Designing a minibinder against RusA from Dichelobacter nodosus

Target, the crossover junction endodeoxyribonuclease RusA: MSVHTFKALLPMPPSVNHYYRRRGSHVYLSDEARIFRRDVVLKTIGKIPNKKRWFDKEQRLAMTVTLYPTNRRSFDIDNRLKALLDVLQEIGVYHNDNQIDDLRVVRGAVVKRELGFCVVEVKPC

Starting minibinder, 72 residues: NEEELKIEANFMYVDFAAYVIENWKNMSRETAYREFEKLLKEMREKGISEKIIEPVKEEFKELIDELEEGRQ

Structure prediction before any mutation:
Amino acid sequence: MSVHTFKALLPMPPSVNHYYRRRGSHVYLSDEARIFRRDVVLKTIGKIPNKKRWFDKEQRLAMTVTLYPTNRRSFDIDNRLKALLDVLQEIGVYHNDNQIDDLRVVRGAVVKRELGFCVVEVKPC
Amino acid sequence: NEEELKIEANFMYVDFAAYVIENWKNMSRETAYREFEKLLKEMREKGISEKIIEPVKEEFKELIDELEEGRQ
């Protein structure tokens, strides 16, 4: 395969309900969100070229996210994307998540541990 | 070419890790490591250096330790 596809195994992103905290009129990242972002940065050190983003600013992208939850309870697959999209931009996968024209979220196998995982694939479309 | 091999190693590992996660329910720790050694052999056959492989080994150990802890 060419070097145009990005793949990563990442920690489970927090739900959007736990991503932001509010203090009066100020909105800021929760501790859960800060830990997730730190963990993703650490897992991706050296996997993206130092001085440029993986995908050019003009590149249209397709993204597939496979979520591996920790139990069989009902699990919304659509409320963890904000955290994931933000961190992928931060680590340099793309310039802006508005480059994504095709987004697919898939529920994967249950992983019986404290925290789940996700696998992300980003490619040109 | 070294950067390309590092990228390829990462993709090979991500696909392998997903396989282990999907099958962990019916997979022993010993079987997972046996399969991992096959992955490393494939990486070496493709010319991927031990410098690139060592972090992959560390990442896999962390994954397996976490999965095993959850099994109990």

The target site combined strand residues, including Lys7, Ala8, Leu9, Tyr68 and Phe117, with loops carrying Lys47, Trp54 and Arg113. Binder helix 1 ran from target Trp54 past Lys7 to Tyr68, while helix 3 reached target Lys47, Phe117 and Arg113. All structures and binding outcomes here were computed, not measured. Each round mutated the template, meaning the best binder so far.

1. With p.Val14Glu and p.Glu59Tyr, the design became a much poorer predicted binder. Binder Val14 had rested against target Lys7 and Ala8, and binder Glu59 had formed a salt bridge with target Lys47. The variant could not be placed reliably. Burying a carboxylate or losing the ion pair could each have hurt, and the starting design remained the template.

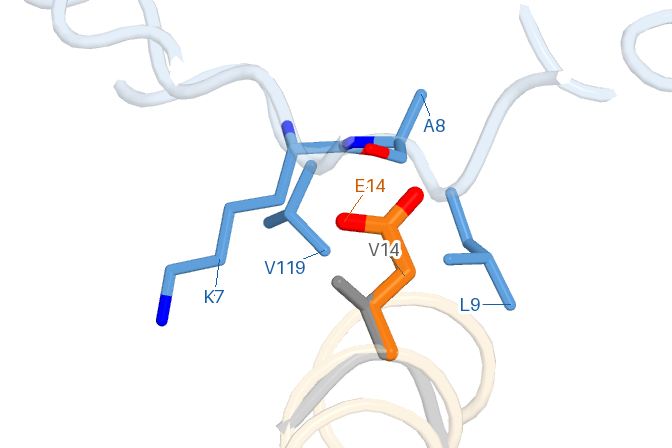
Binder p.Val14Glu overlaid on the earlier pose near target Lys7 and Ala8, with the old side chain gray, the new one orange and target residues blue. Dashes in these pictures mark polar contacts in a single prediction; a bond that most other predictions lack is treated as absent in the text.

2. The mutations p.Lys6Leu and p.Glu66Tyr gave a much better predicted binder. Binder Tyr66 gave up a salt bridge to target Arg113 but lay against Arg113 and Phe117, adding a backbone hydrogen bond with Arg113 and a hydrogen bond to the target Leu115 backbone. Binder Leu6 lost the lysine's hydrogen bond to target Gly46. Tyrosine's ring and hydroxyl plausibly suited this partly aromatic, partly polar patch, although the pairing left credit uncertain. Both mutations entered the template.

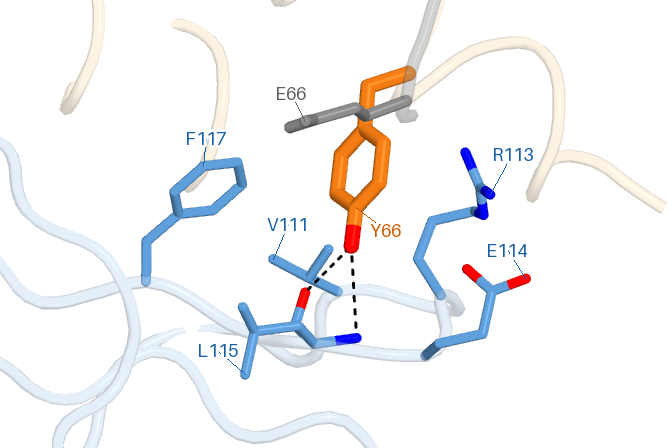
Binder p.Glu66Tyr beside target Arg113, Leu115 and Phe117.

3. Combining p.Leu6Ala with p.Glu22His produced a far poorer predicted binder, with no dependable placement. Binder Leu6 had only grazed target Gly46, whereas binder Glu22 had hydrogen-bonded to the target Ala109 backbone. That made the histidine the likelier cause, without proving it.

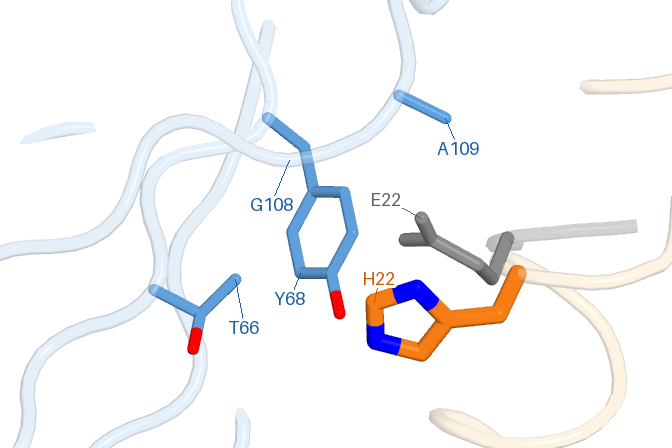
Binder p.Glu22His near target Tyr68, Gly108 and Ala109.

4. Next came p.Phe11Asn and p.Ile21Leu, yielding a much better predicted binder. Binder Phe11 had contacted target Phe6, Lys7 and Trp54; the asparagine kept the Lys7 contact and hydrogen-bonded to the target Thr5 backbone. Neighbouring binder Asn10 gained a bond to the target Lys7 backbone, while binder Leu21 met target Tyr68 and Phe117 as isoleucine had. Small amides may have matched the exposed backbone better than a ring, but neither mutation was tested alone. Both were carried forward.

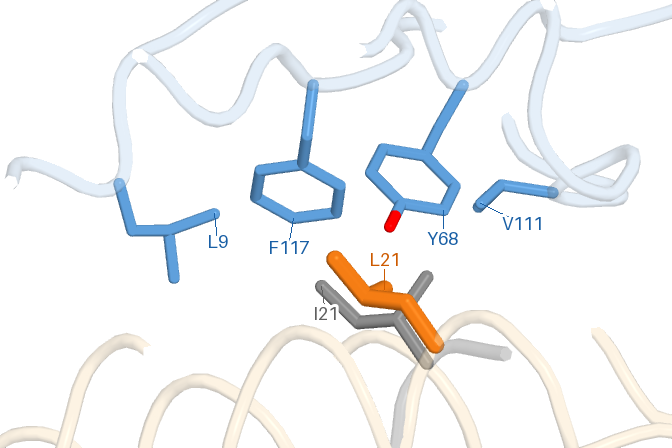
Binder p.Ile21Leu among target Leu9, Tyr68, Val111 and Phe117.

5. The variant with p.Ala18Asp and p.Glu22Val was a poorer predicted binder than the new template. Binder Asp18 turned alanine's faint contacts into a hydrogen bond with target Tyr68 and closer contact with Val119. Binder Val22 leaned on target Tyr68 but lost the bond to Ala109. That loss, or the cost of stripping water from aspartate, may have outweighed the gains.

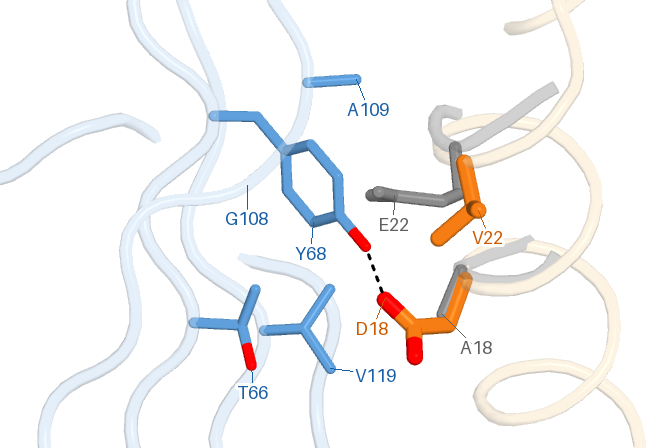
Binder p.Glu22Val and p.Ala18Asp near target Tyr68, Ala109 and Val119.

6. Introducing p.Ile7Pro and p.Glu22Val made a much poorer predicted binder. Binder Pro7 still met target His4 and Trp54, but proline lacks the amide hydrogen that supports a helix. Binder Val22 again traded its hydrogen bond for nonpolar contacts. Farther away, binder Leu21 lost target Tyr68 and binder Leu63 lost target Phe117, suggesting that the whole interface had shifted.

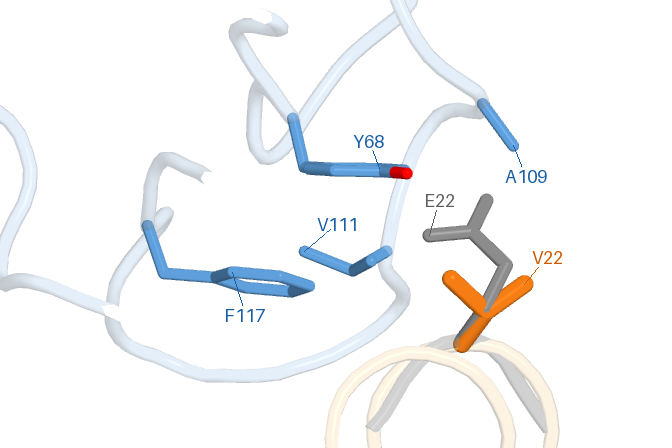
Binder p.Glu22Val near target Tyr68, Ala109 and Val111, with the old binder overlaid on the new pose.

7. Together, p.Leu6Gly and p.Glu69Phe left a poorer predicted binder. Neither new residue held a lasting contact, and the salt bridge from binder Glu69 to target Arg113 disappeared. Glycine may have loosened helix 1, while phenylalanine added hydrophobic surface with no partner on the target.

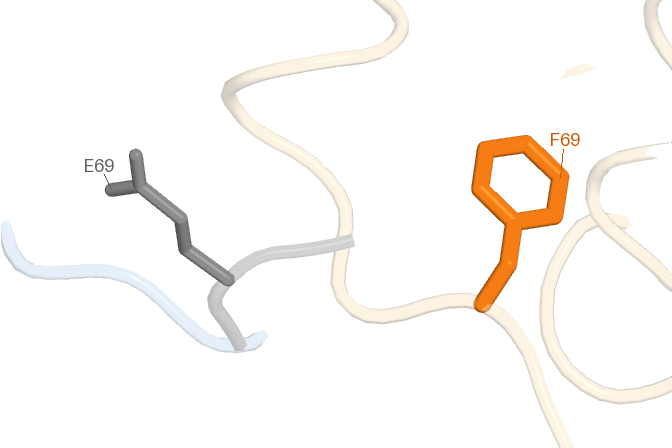
Binder p.Glu69Phe, with the old binder overlaid on the new pose and no target residue near enough to draw.

8. After p.Glu4Arg and p.Leu63Ser, the design was a far poorer predicted binder. Binder Arg4 made fuller contact with target His4 than glutamate had, but binder Ser63 lost leucine's contact with target Phe117. A small polar side chain was probably inadequate cover for that ring, though the arginine could also have contributed.

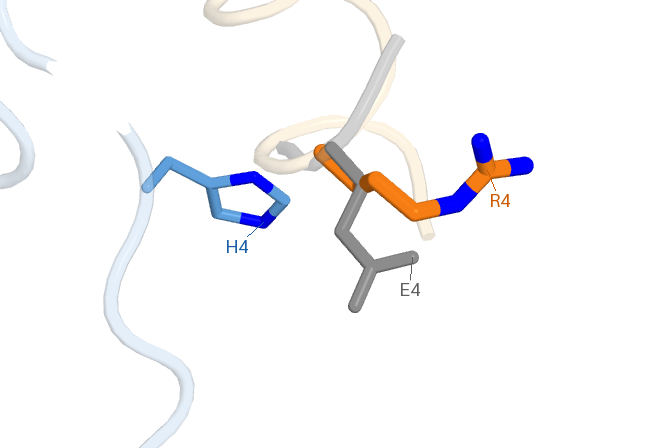
Binder p.Glu4Arg beside target His4.

9. With p.Glu8Met and p.Glu69Ala, predicted binding was essentially unchanged, and the template stayed. Binder position 8 had no lasting target contact either way. Binder Ala69 only brushed target Arg113, so the glutamate's salt bridge appeared dispensable, and its loss alone was unlikely to explain round 7.

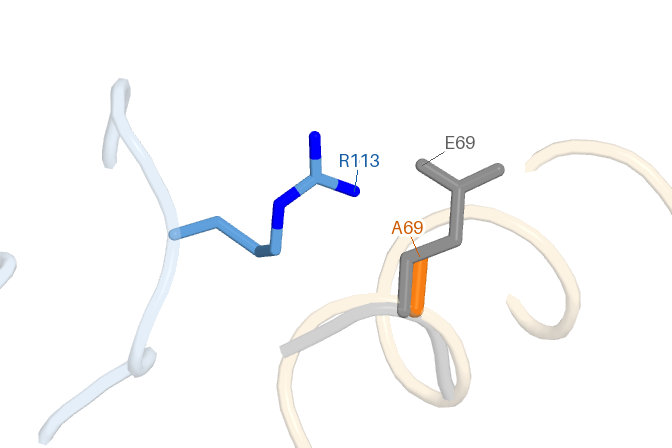
Binder p.Glu69Ala beside target Arg113.

10. The pair p.Ala17Glu and p.Leu63Ile resulted in a much poorer predicted binder. Binder Glu17 pressed closer to target Leu9 and gained a salt bridge with Lys43, yet binder Ile63 lost target Phe117. The binder also lost hydrogen bonds to the backbones of target Lys7 and Ala109. A larger, charged residue at 17 or different branching at 63 may have disturbed the fit.

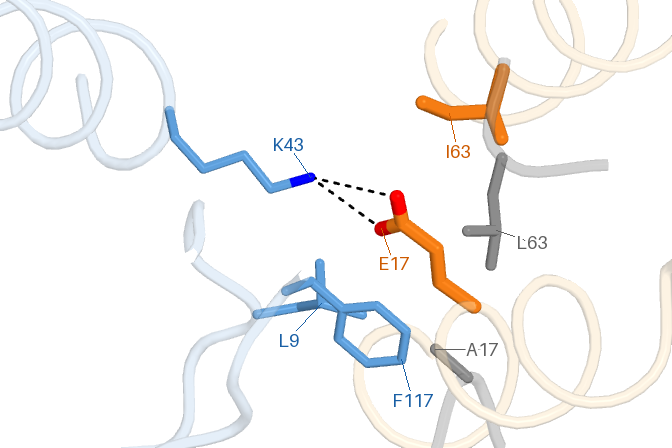
Binder p.Ala17Glu and p.Leu63Ile with target Leu9, Lys43 and Phe117.

11. A round of p.Ile7Glu and p.Asn10Ser gave a poorer predicted binder. Binder Glu7 kept target Trp54 but lost His4. Binder Ser10 bonded to target Lys47 instead of the Lys7 backbone, and binder Glu59 lost its salt bridge to that same Lys47. Binder Asn11 picked up the backbone bond, apparently without making up for the rest.

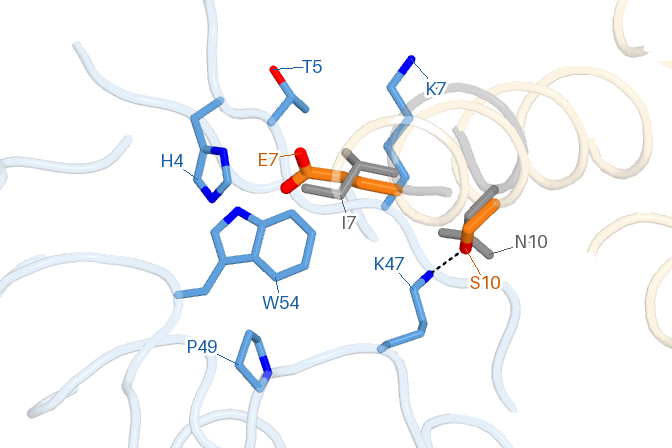
Binder p.Ile7Glu and p.Asn10Ser near target His4, Lys7, Lys47 and Trp54.

12. Carrying p.Asn11Tyr and p.Val14Glu, the variant was a far poorer predicted binder and had no trustworthy binding position. Binder Asn11 and Val14 had both sat against the target stretch from Thr5 to Ala8. As in round 1, glutamate at 14 may have been too large and polar there, though both rounds included another mutation.

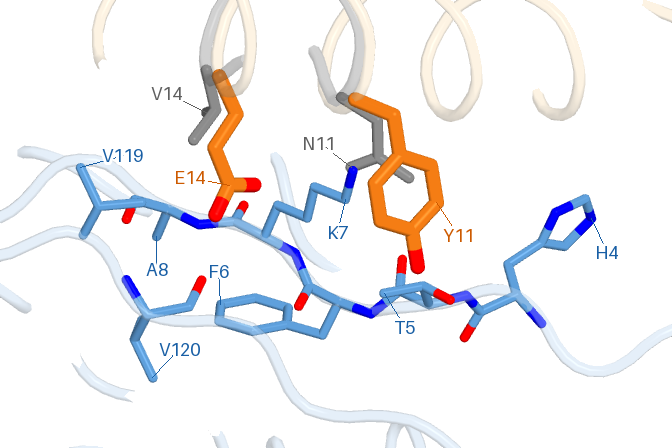
Binder p.Asn11Tyr and p.Val14Glu overlaid on the earlier pose near target Thr5, Lys7 and Ala8.

13. The mutations p.Leu6Asn and p.Gly70Trp made a poorer predicted binder. Binder Asn6 lost a marginal contact with target Gly46, while binder Trp70 settled against target Arg113, which glycine had scarcely reached. These contacts did not explain the decline.

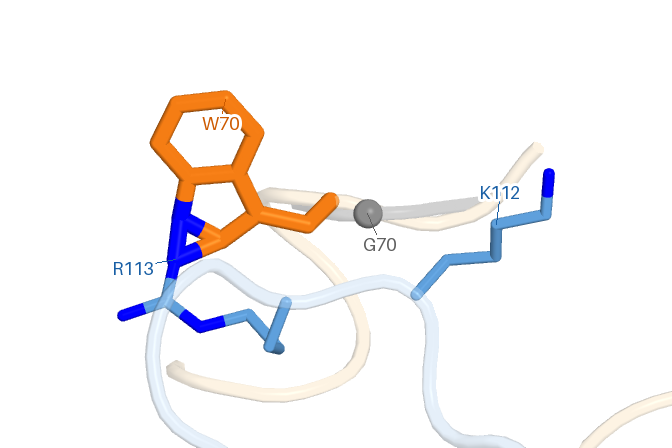
Binder p.Gly70Trp beside target Lys112 and Arg113.

14. Applying p.Leu6Lys and p.Ile7Val gave a comparable predicted binder, which was not adopted. Binder Val7 preserved the contacts with target His4 and Trp54, and binder Lys6 made no persistent contact. Restoring the original lysine at little apparent cost pointed to binder Tyr66 as the main source of the gain in round 2.

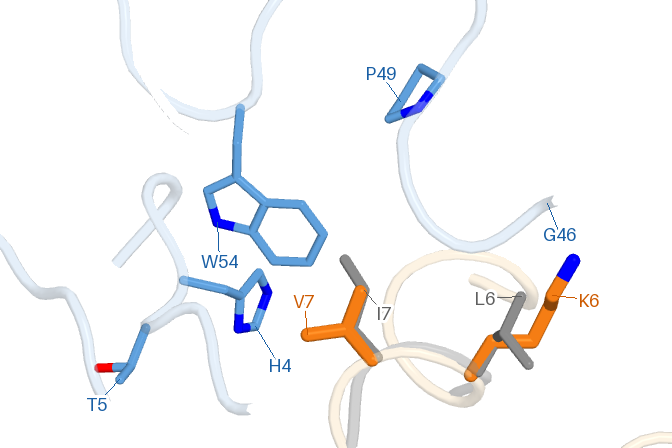
Binder p.Ile7Val and p.Leu6Lys near target His4, Gly46 and Trp54.

15. With p.Asn11Tyr and p.Tyr66His came a much poorer predicted binder. Binder Tyr11 retained the hydrogen bond to target Thr5. Binder His66 still touched target Phe117 but lost the interactions with Arg113 and Leu115. Histidine was perhaps too short to engage that loop, although renewed bulk at binder position 11 could have shared the blame.

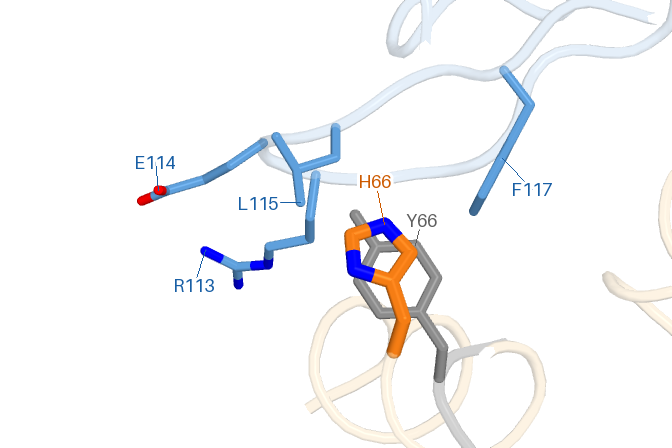
Binder p.Tyr66His beside target Arg113, Leu115 and Phe117.

16. The tryptophan mutations p.Asn11Trp and p.Leu21Trp produced a far poorer predicted binder that could not be positioned with confidence. Binder Asn11 had fitted against the target backbone, and binder Leu21 against target Tyr68 and Phe117. An indole probably overfilled one or both spaces.

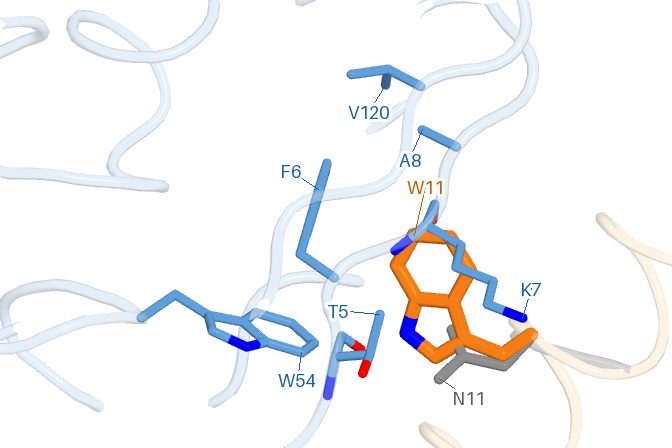
Binder p.Asn11Trp overlaid on the earlier pose near target Thr5, Phe6, Lys7 and Trp54.

17. Pairing p.Glu4Arg with p.Leu21Phe made a much poorer predicted binder. Binder Phe21 kept target Tyr68 and Phe117 and added Leu9 and Val111, while binder Arg4 again met target His4. The added contacts offered no clear explanation. The ring may have crowded the patch, but Arg4, shared with round 8, was also suspect.

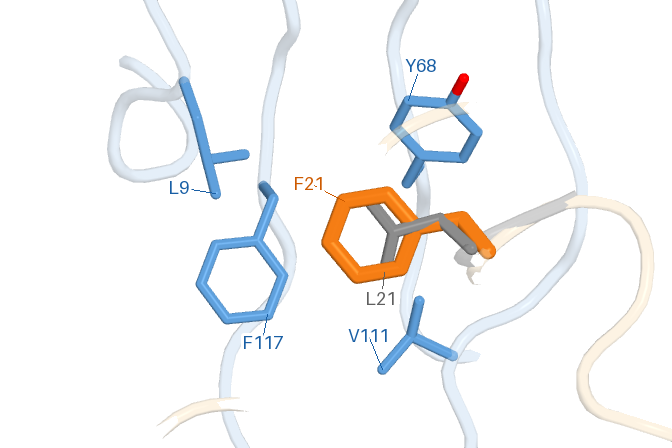
Binder p.Leu21Phe among target Leu9, Tyr68, Val111 and Phe117.

18. The variant with p.Ile7Val and p.Leu21Ile was about level with the template as a predicted binder and did not replace it. Both positions kept their partners, and binder Ile21 also reached target Leu9. Since isoleucine was the original residue, binder Asn11 probably accounted for most of the gain in round 4.

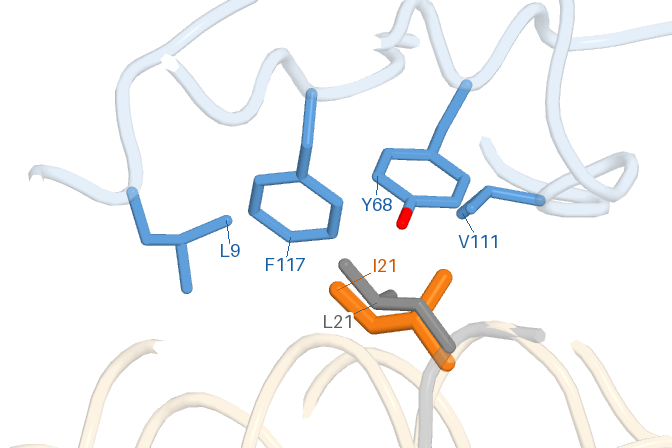
Binder p.Leu21Ile among target Leu9, Tyr68, Val111 and Phe117.

19. Combining p.Ile7Val with p.Leu67Phe yielded a poorer predicted binder. Binder Val7 kept its partners and added target Met1. Binder Phe67 rested on target Val111, where leucine had lightly touched both Val111 and Phe117. Because Val7 had been tolerated in rounds 14 and 18, the bulkier phenylalanine was the likelier cause.

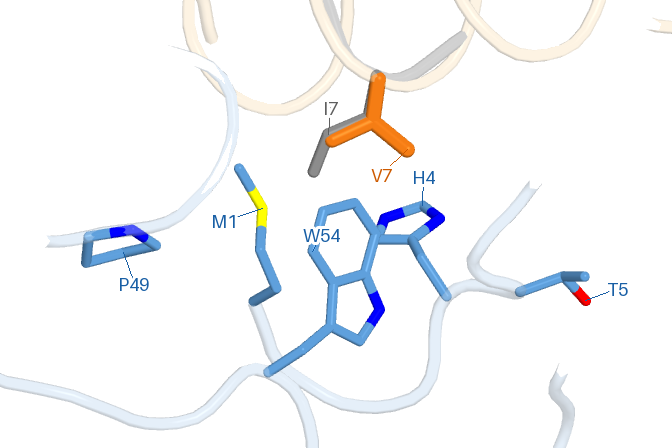
Binder p.Ile7Val near target Met1, His4 and Trp54.

The best design overall was the template from round 4, carrying p.Lys6Leu, p.Phe11Asn, p.Ile21Leu and p.Glu66Tyr. It was a much better predicted binder than the start, with a confidently modelled interface.

Final sequence: NEEELLIEANNMYVDFAAYVLENWKNMSRETAYREFEKLLKEMREKGISEKIIEPVKEEFKELIDYLEEGRQ

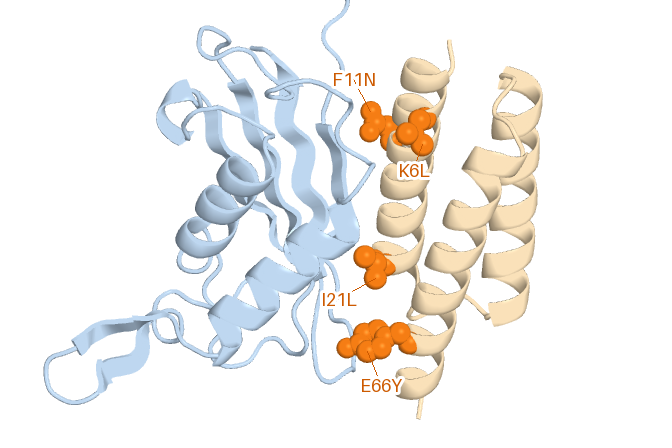
The final complex, with the target pale blue, the binder pale orange and side chains that differ from the start as orange spheres.

On binder helix 1, the predictions favored asparagines at 10 and 11 to hydrogen-bond with the backbone of target Lys7 and Thr5. Around them they favored modest aliphatic side chains: isoleucine or valine at 7 against target His4 and Trp54, valine at 14 against target Lys7 and Ala8, and leucine or isoleucine at 21 against target Tyr68 and Phe117. On helix 3, they favored leucine at 63 on target Phe117 and tyrosine at 66 spanning target Phe117, Arg113 and Leu115.

The preferred design also kept binder Glu22 bonded to the target Ala109 backbone, and binder Asp15 and Glu59 paired with target lysines, while the salt bridge from binder Glu69 seemed optional. Because mutations came in pairs, individual warnings remained inferences. The predictions disfavored variants with aromatic bulk at binder positions 11, 21 or 67, acids at 7, 14, 17 or 18, proline or glycine in helix 1, arginine at 4, or replacements for Glu22, Leu63 and Tyr66, even when they gained new contacts.